# Shaping a minibinder against a Maricaulis SEC-C protein

The target was a SEC-C metal-binding domain-containing protein from Maricaulis. Its site combined an exposed strand, neighbouring helices and several loops.

Target sequence: MASSVQELISTVRTTAPLSLDGPVNSLAQRLSPGAAVEWVPIRPSELAQPQECFYNVKAMVERSGGELVYGWAIWEWPQVFIEAEHHAVWELDGHLVDVTPHEIVGDRVAFVRDPLATFDWSHATQRENVKVPLTDSPAVSNYLAATDAMRELMREGADGRTIRLDPMAVEDLVIRVTRAKLGVFEALASKTSPNAPCVCGSTVKFKRCCAGLFA

Starting 67-residue minibinder: MKKHEKKFKLTSSSDPVEFTITEKDGEFVFRFRYGGIEYVIVFPAKSGNPKKILKIIQEILDNFFSI

All structures and effects on binding described here were computed, and none was tested experimentally. Changes always refer to the binder, and the residues named as its contacts belong to the target.

## Round 1

S14P, F43L and E59D replaced residues that brushed target Glu103 and rested on Pro167 and Val174, respectively. The modelled interface deteriorated, and no reliable pose emerged. The shorter side chains at 43 and 59 may have weakened packing.

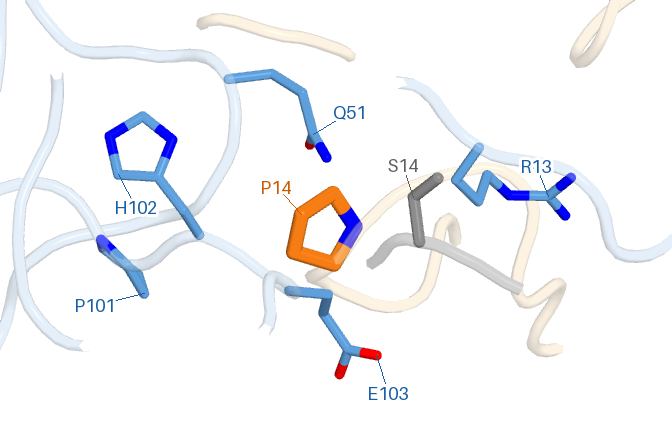
S14P overlaid on the earlier pose (old side chain gray, new orange), with target Arg13 and Glu103 in blue. Only one of the repeated predictions is pictured each time, with dashes for its possible hydrogen bonds; the description keeps to bonds found in a majority of the models.

## Round 2

Y34F, E38G and I67A altered a contact with target Gln51, a residue backbone-paired with Arg161 and Ile163, and a loosely touching tail. The modelled interface deteriorated. Placement became uncertain, perhaps because flexible glycine destabilised the pairing strand.

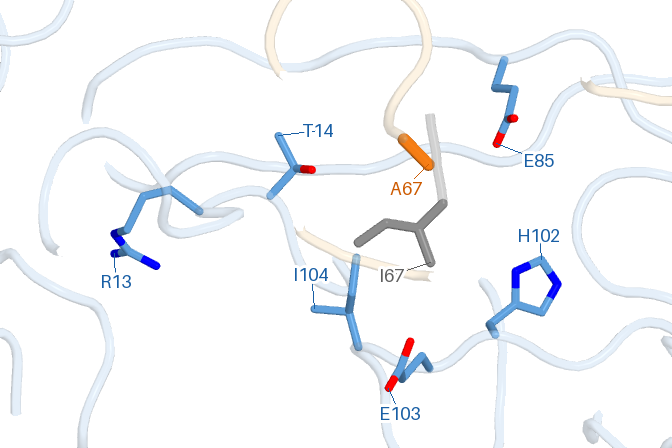
I67A with target Thr14, Glu85 and Glu103.

## Round 3

D15R, I37K and I56L changed residues lying against target Pro50, the Arg161–Ile163 stretch, and Glu171 and Val174, respectively. The modelled interface held about level, so the starting design remained the current lead. In a shifted pose, binder Arg15 formed a salt bridge to Glu103 and Lys37 gained hydrogen bonds, while Leu56 lost Val174. Gains and losses may have cancelled.

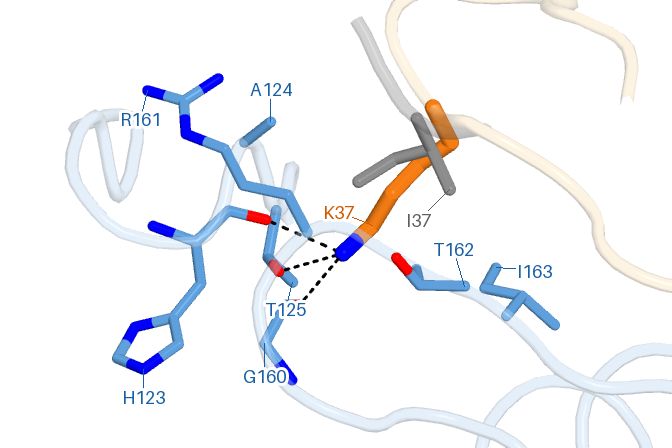
I37K with target His123, Thr125 and Gly160.

## Round 4

F64W, S66Q and I67R reworked the C-terminus. Binder Phe64 had contacted Thr147 and Met150, Ser66 had no steady partner, and Ile67 grazed Thr14 and Trp75, among others. The modelled interface improved, making this the current lead.

Trp64 spread across a hydrophobic target patch including Met150, Leu165 and Val174. Gln66 hydrogen-bonded to Arg13, while Arg67 bonded to the Thr14 backbone and lay against Trp75. Both greater burial and an anchored tail plausibly helped.

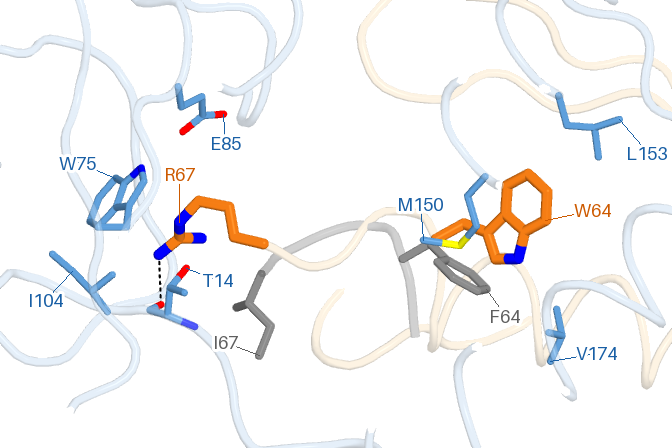
F64W and I67R, old binder overlaid on the new pose, with target Trp75 and Met150.

## Round 5

G36A, E38R and R67K changed a loop glycine near target Glu52 and Arg161, a strand-pairing residue, and the Thr14 and Trp75 contact. The modelled interface deteriorated sharply. Without a dependable pose, contacts could not explain why.

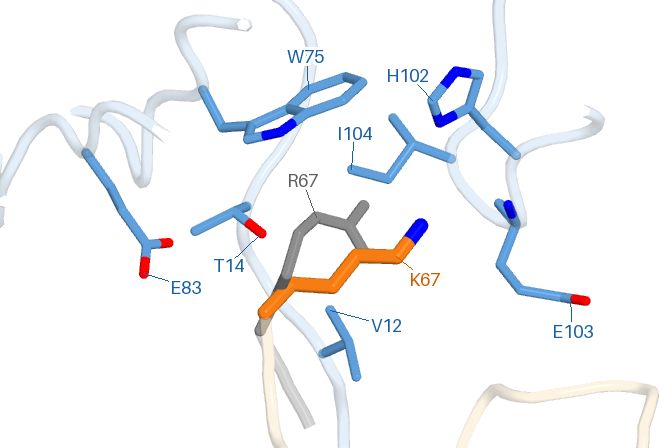
R67K with target Thr14 and Trp75.

## Round 6

I37K, Y39F and V40I altered three strand residues that met target Ile163, the last through its backbone. A steep deterioration of the modelled interface followed, leaving no trustworthy pose. Lys37 had been tolerated in round 3, so the missing hydroxyl at 39 or extra bulk at 40 may have mattered.

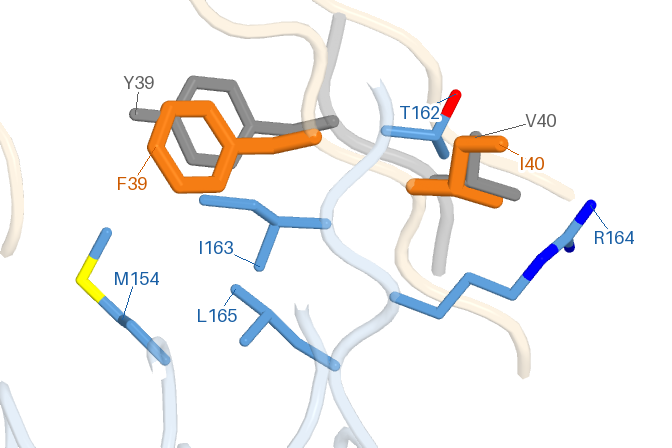
V40I and Y39F with target Ile163 and Leu165.

## Round 7

I37K, K52Y and R67N replaced residues touching target Ala124, Arg161 and Ile163, grazing Glu171, and holding Thr14 and Trp75, respectively. The modelled interface deteriorated. Binder Tyr52 hydrogen-bonded to Glu171, but the pose shifted, Glu38 lost its backbone pairing and Asn67 released the tail contacts, probably outweighing that gain.

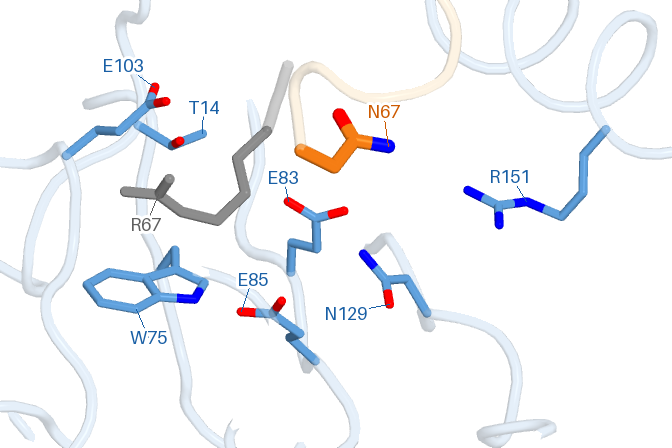
R67N with target Thr14, Trp75 and Glu85.

## Round 8

K52E, D62E and F65L changed residues that skimmed target Glu171, bonded to Arg13 and leaned on Met154. Here the modelled interface deteriorated. Binder Glu52 and Leu65 found no steady partners, and strand pairing slipped. Repulsion from Glu171 and lost aromatic packing were plausible causes.

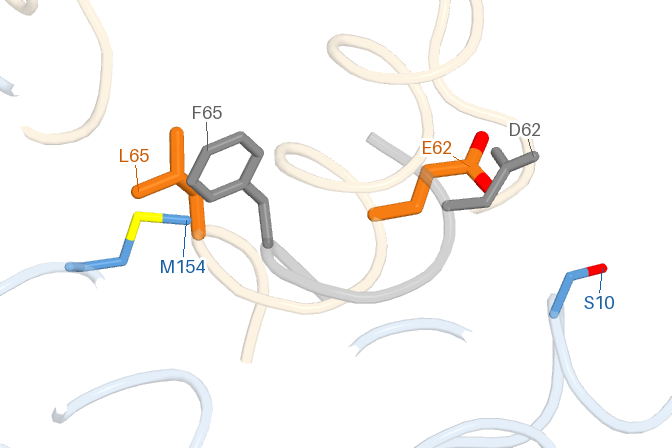
F65L and D62E with target Ser10 and Met154.

## Round 9

V42T, I60F and W64F came next. Binder Val42 had brushed Leu165 and Pro167, Ile60 touched Val170, and Trp64 covered the hydrophobic patch. The modelled interface improved, and all three changes were kept.

Phe60 now reached target Met150, Leu165, Val170 and Val174, while Phe64 met Met150 and Val177. Thr42 stayed peripheral. Two phenyl rings may have fitted this broad nonpolar surface better than one indole.

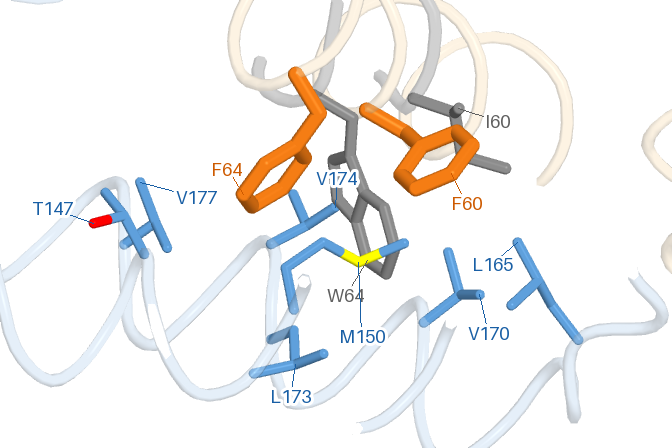
W64F and I60F with target Met150, Val170 and Val177.

## Round 10

I41P, F43Y, F60Y and F64Y altered two contacts with target Pro167 and both rings on the patch. The modelled interface deteriorated severely. Binder Pro41 lost Pro167, Tyr60 bonded to the Met150 backbone, and Tyr64 moved to Arg151 and Met154. Proline may have strained the strand, and burying hydroxyls can be costly.

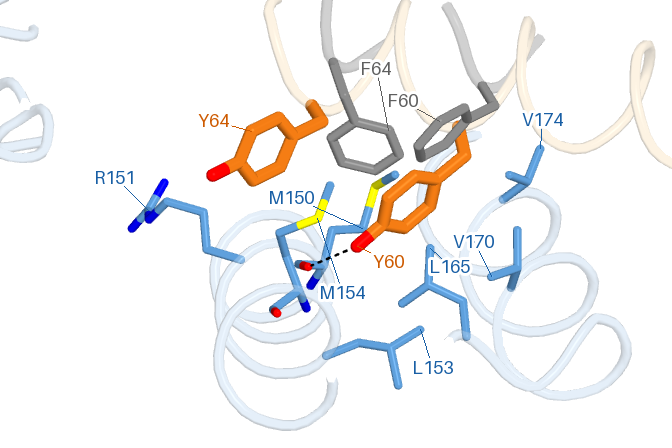
F60Y and F64Y with target Met150, Arg151 and Met154.

## Round 11

Y39S, V40A and R67A shortened residues that covered target Met154 and Ile163, paired with Ile163 and Leu165, and held Trp75 and Glu103. The modelled interface deteriorated greatly. No clear placement remained, plausibly because strand and tail lost support together.

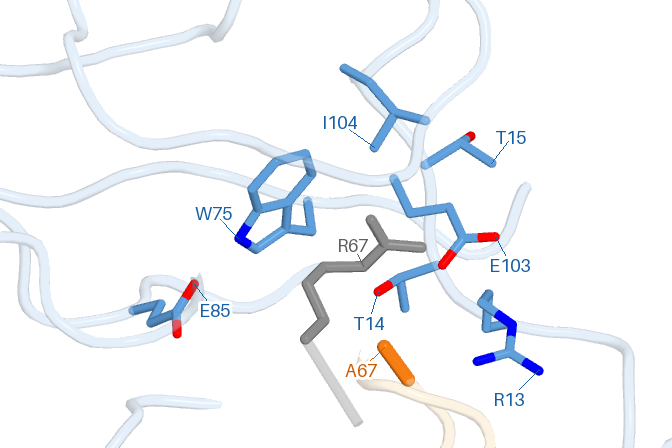
R67A overlaid on the earlier pose, with target Trp75 and Glu103.

## Round 12

Y34L, V40L, F64V and R67M changed contacts with target Gln51, the exposed strand, Met150 and Val177, and Trp75 and Glu103. The result was a large deterioration of the modelled interface. Binder Leu34 and Leu40 kept their partners, but Val64 lost Val177 and Met67 moved to Thr147, suggesting that C-terminal losses contributed.

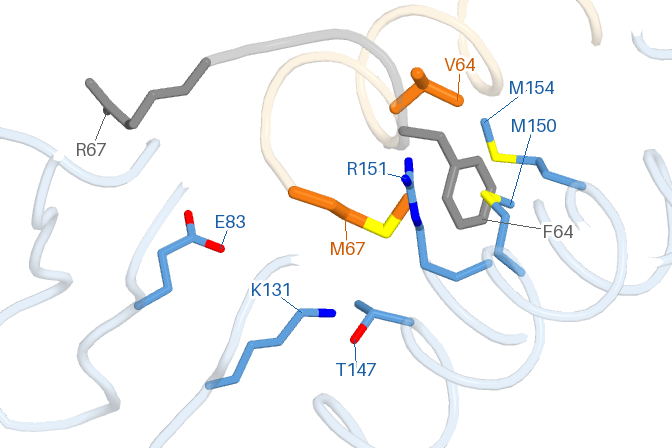
R67M and F64V, old binder overlaid on the new pose, with target Thr147 and Met150.

## Round 13

S13Q, K52G and F64L replaced residues that hydrogen-bonded to target Arg13, formed a salt bridge with Glu171, and covered Met150 and Val177. The modelled interface deteriorated. Binder Gln13 gained contacts around Ser10, Gly52 lost the bridge, and Leu64 moved to Met154. Reduced packing or glycine's poor helix propensity could have been responsible.

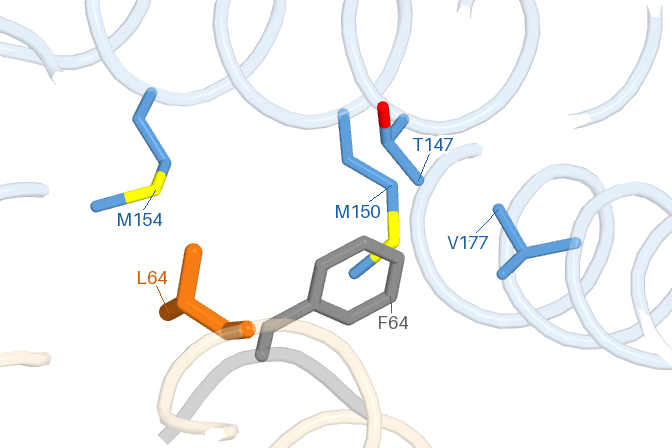
F64L with target Met150, Met154 and Val177.

## Round 14

G35R, I56L, L61Y and D62N were combined. Binder Gly35 had lightly touched Gln51, Glu52 and Ala124, Ile56 met Glu171, Leu61 had no steady partner, and Asp62 grazed Ser10. The modelled interface improved, and this became the current lead.

Arg35 hydrogen-bonded to target Gln51 and Gln126 and formed a salt bridge with Glu85. Leu56 added Val174, while Tyr61 and Asn62 made no lasting contacts. Arginine's long reach into polar surroundings was the likeliest contributor, though it was never tested alone.

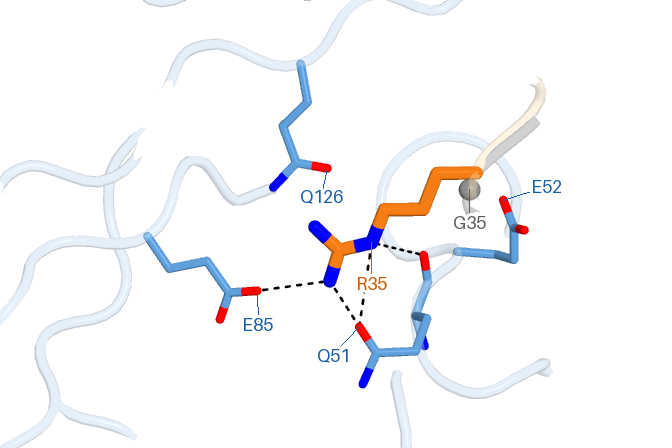
G35R with target Gln51, Glu85 and Gln126.

## Round 15

G36A, I37W, K52R and L56N altered the loop glycine, its neighbour on target Arg161 and Ile163, and two helix residues beside Glu171. The modelled interface deteriorated markedly. Binder Trp37 gained contacts and Arg52 bridged to Glu171, but Asn56 lost Val174 and Ser13 released Arg13. As in round 5, alanine may have constrained a turn suited to glycine.

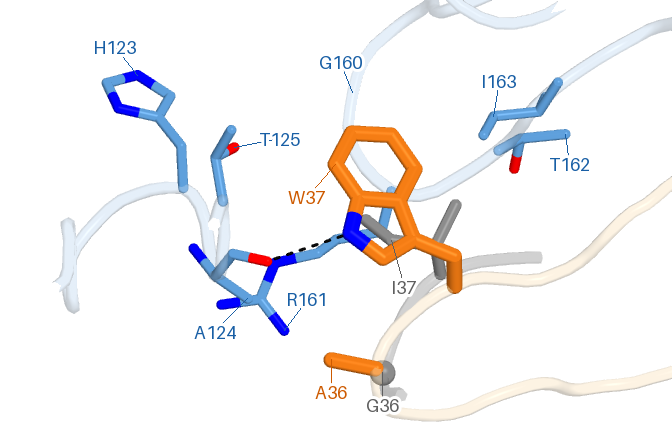
I37W and G36A with target Ala124, Arg161 and Ile163.

## Round 16

I37K, K52F and R67Q changed residues resting on target Arg161 and Ile163, brushing Glu171, and bonding to the Thr14 and Glu103 backbones. The modelled interface deteriorated. Binder Lys37 added a bond to Thr125 and Phe52 remained marginal. Gln67 kept Trp75 but lost both backbone partners, a likely cost.

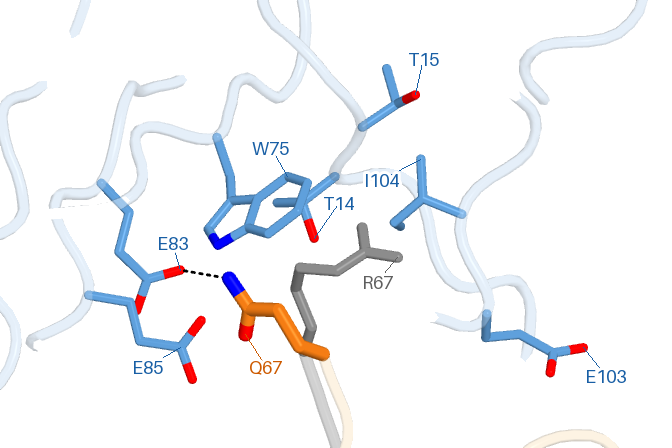
R67Q with target Thr14, Trp75 and Glu103.

## Round 17

S13G, D15Q and I37Q replaced residues contacting target Arg13 and Glu103, Pro50, and Arg161 and Ile163. The modelled interface was essentially unchanged in quality, and the current lead stayed. Binder Gln15 and Gln37 preserved the packing, and a bond from Gln37 to the His123 backbone perhaps offset those lost at position 13.

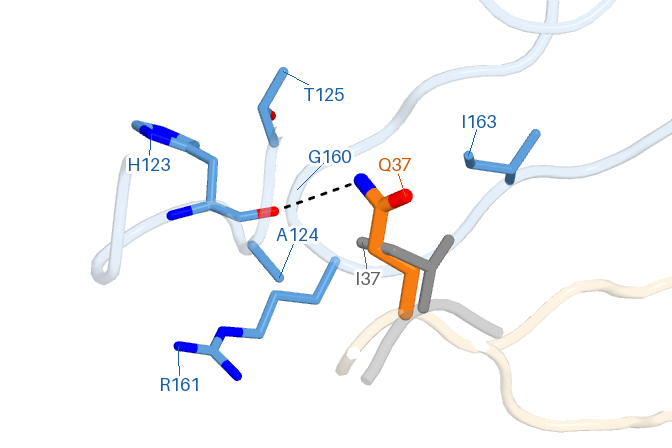
I37Q with target His123, Arg161 and Ile163.

## Round 18

I37L, Y39W, I41T and F60K changed three residues lining target Arg161 to Pro167 and a ring on the hydrophobic patch. The modelled interface deteriorated. The pose shifted, binder Lys60 left the patch for Glu171, and Thr41 traded packing for a hydrogen bond. Those polar gains probably could not repay the lost burial.

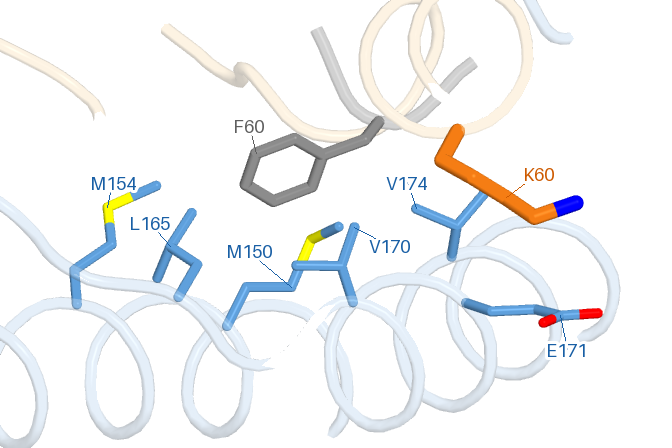
F60K with target Met150, Val170 and Glu171.

## What the predictions favor

The best design came from round 14, with a confidently modelled interface far better than the starting one. It carried G35R, V42T, I56L, I60F, L61Y, D62N, S66Q and I67R, with position 64 back at phenylalanine.

Final sequence: MKKHEKKFKLTSSSDPVEFTITEKDGEFVFRFRYRGIEYVITFPAKSGNPKKILKLIQEFYNNFFQR

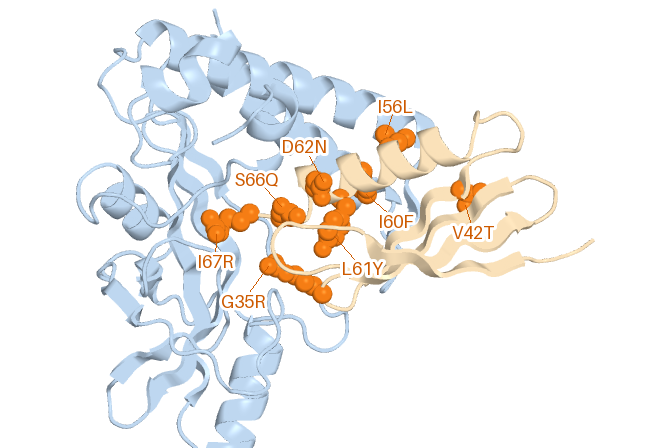
The final complex, with the target pale blue, the binder pale orange and side chains differing from the start as orange spheres.

Because changes came in groups, individual preferences remained inferences. The predictions favored a binder strand pairing through positions 38 and 40 with target Arg161, Ile163 and Leu165, supported by packing from binder Tyr39, Ile41 and Phe43. On the target's helical patch, they favored phenylalanines at binder positions 60, 64 and 65, with an aliphatic residue at 56. Arginines suited the polar flanks, with position 35 reaching target Gln51, Glu85 and Gln126, and position 67 holding Thr14, Trp75 and Glu103.

Binder positions 15 and 37 tolerated some variety. The predictions argued against combinations that replaced Gly36, put glycine or proline in the pairing strand, shortened Arg67, or brought smaller or more polar side chains to the hydrophobic patch.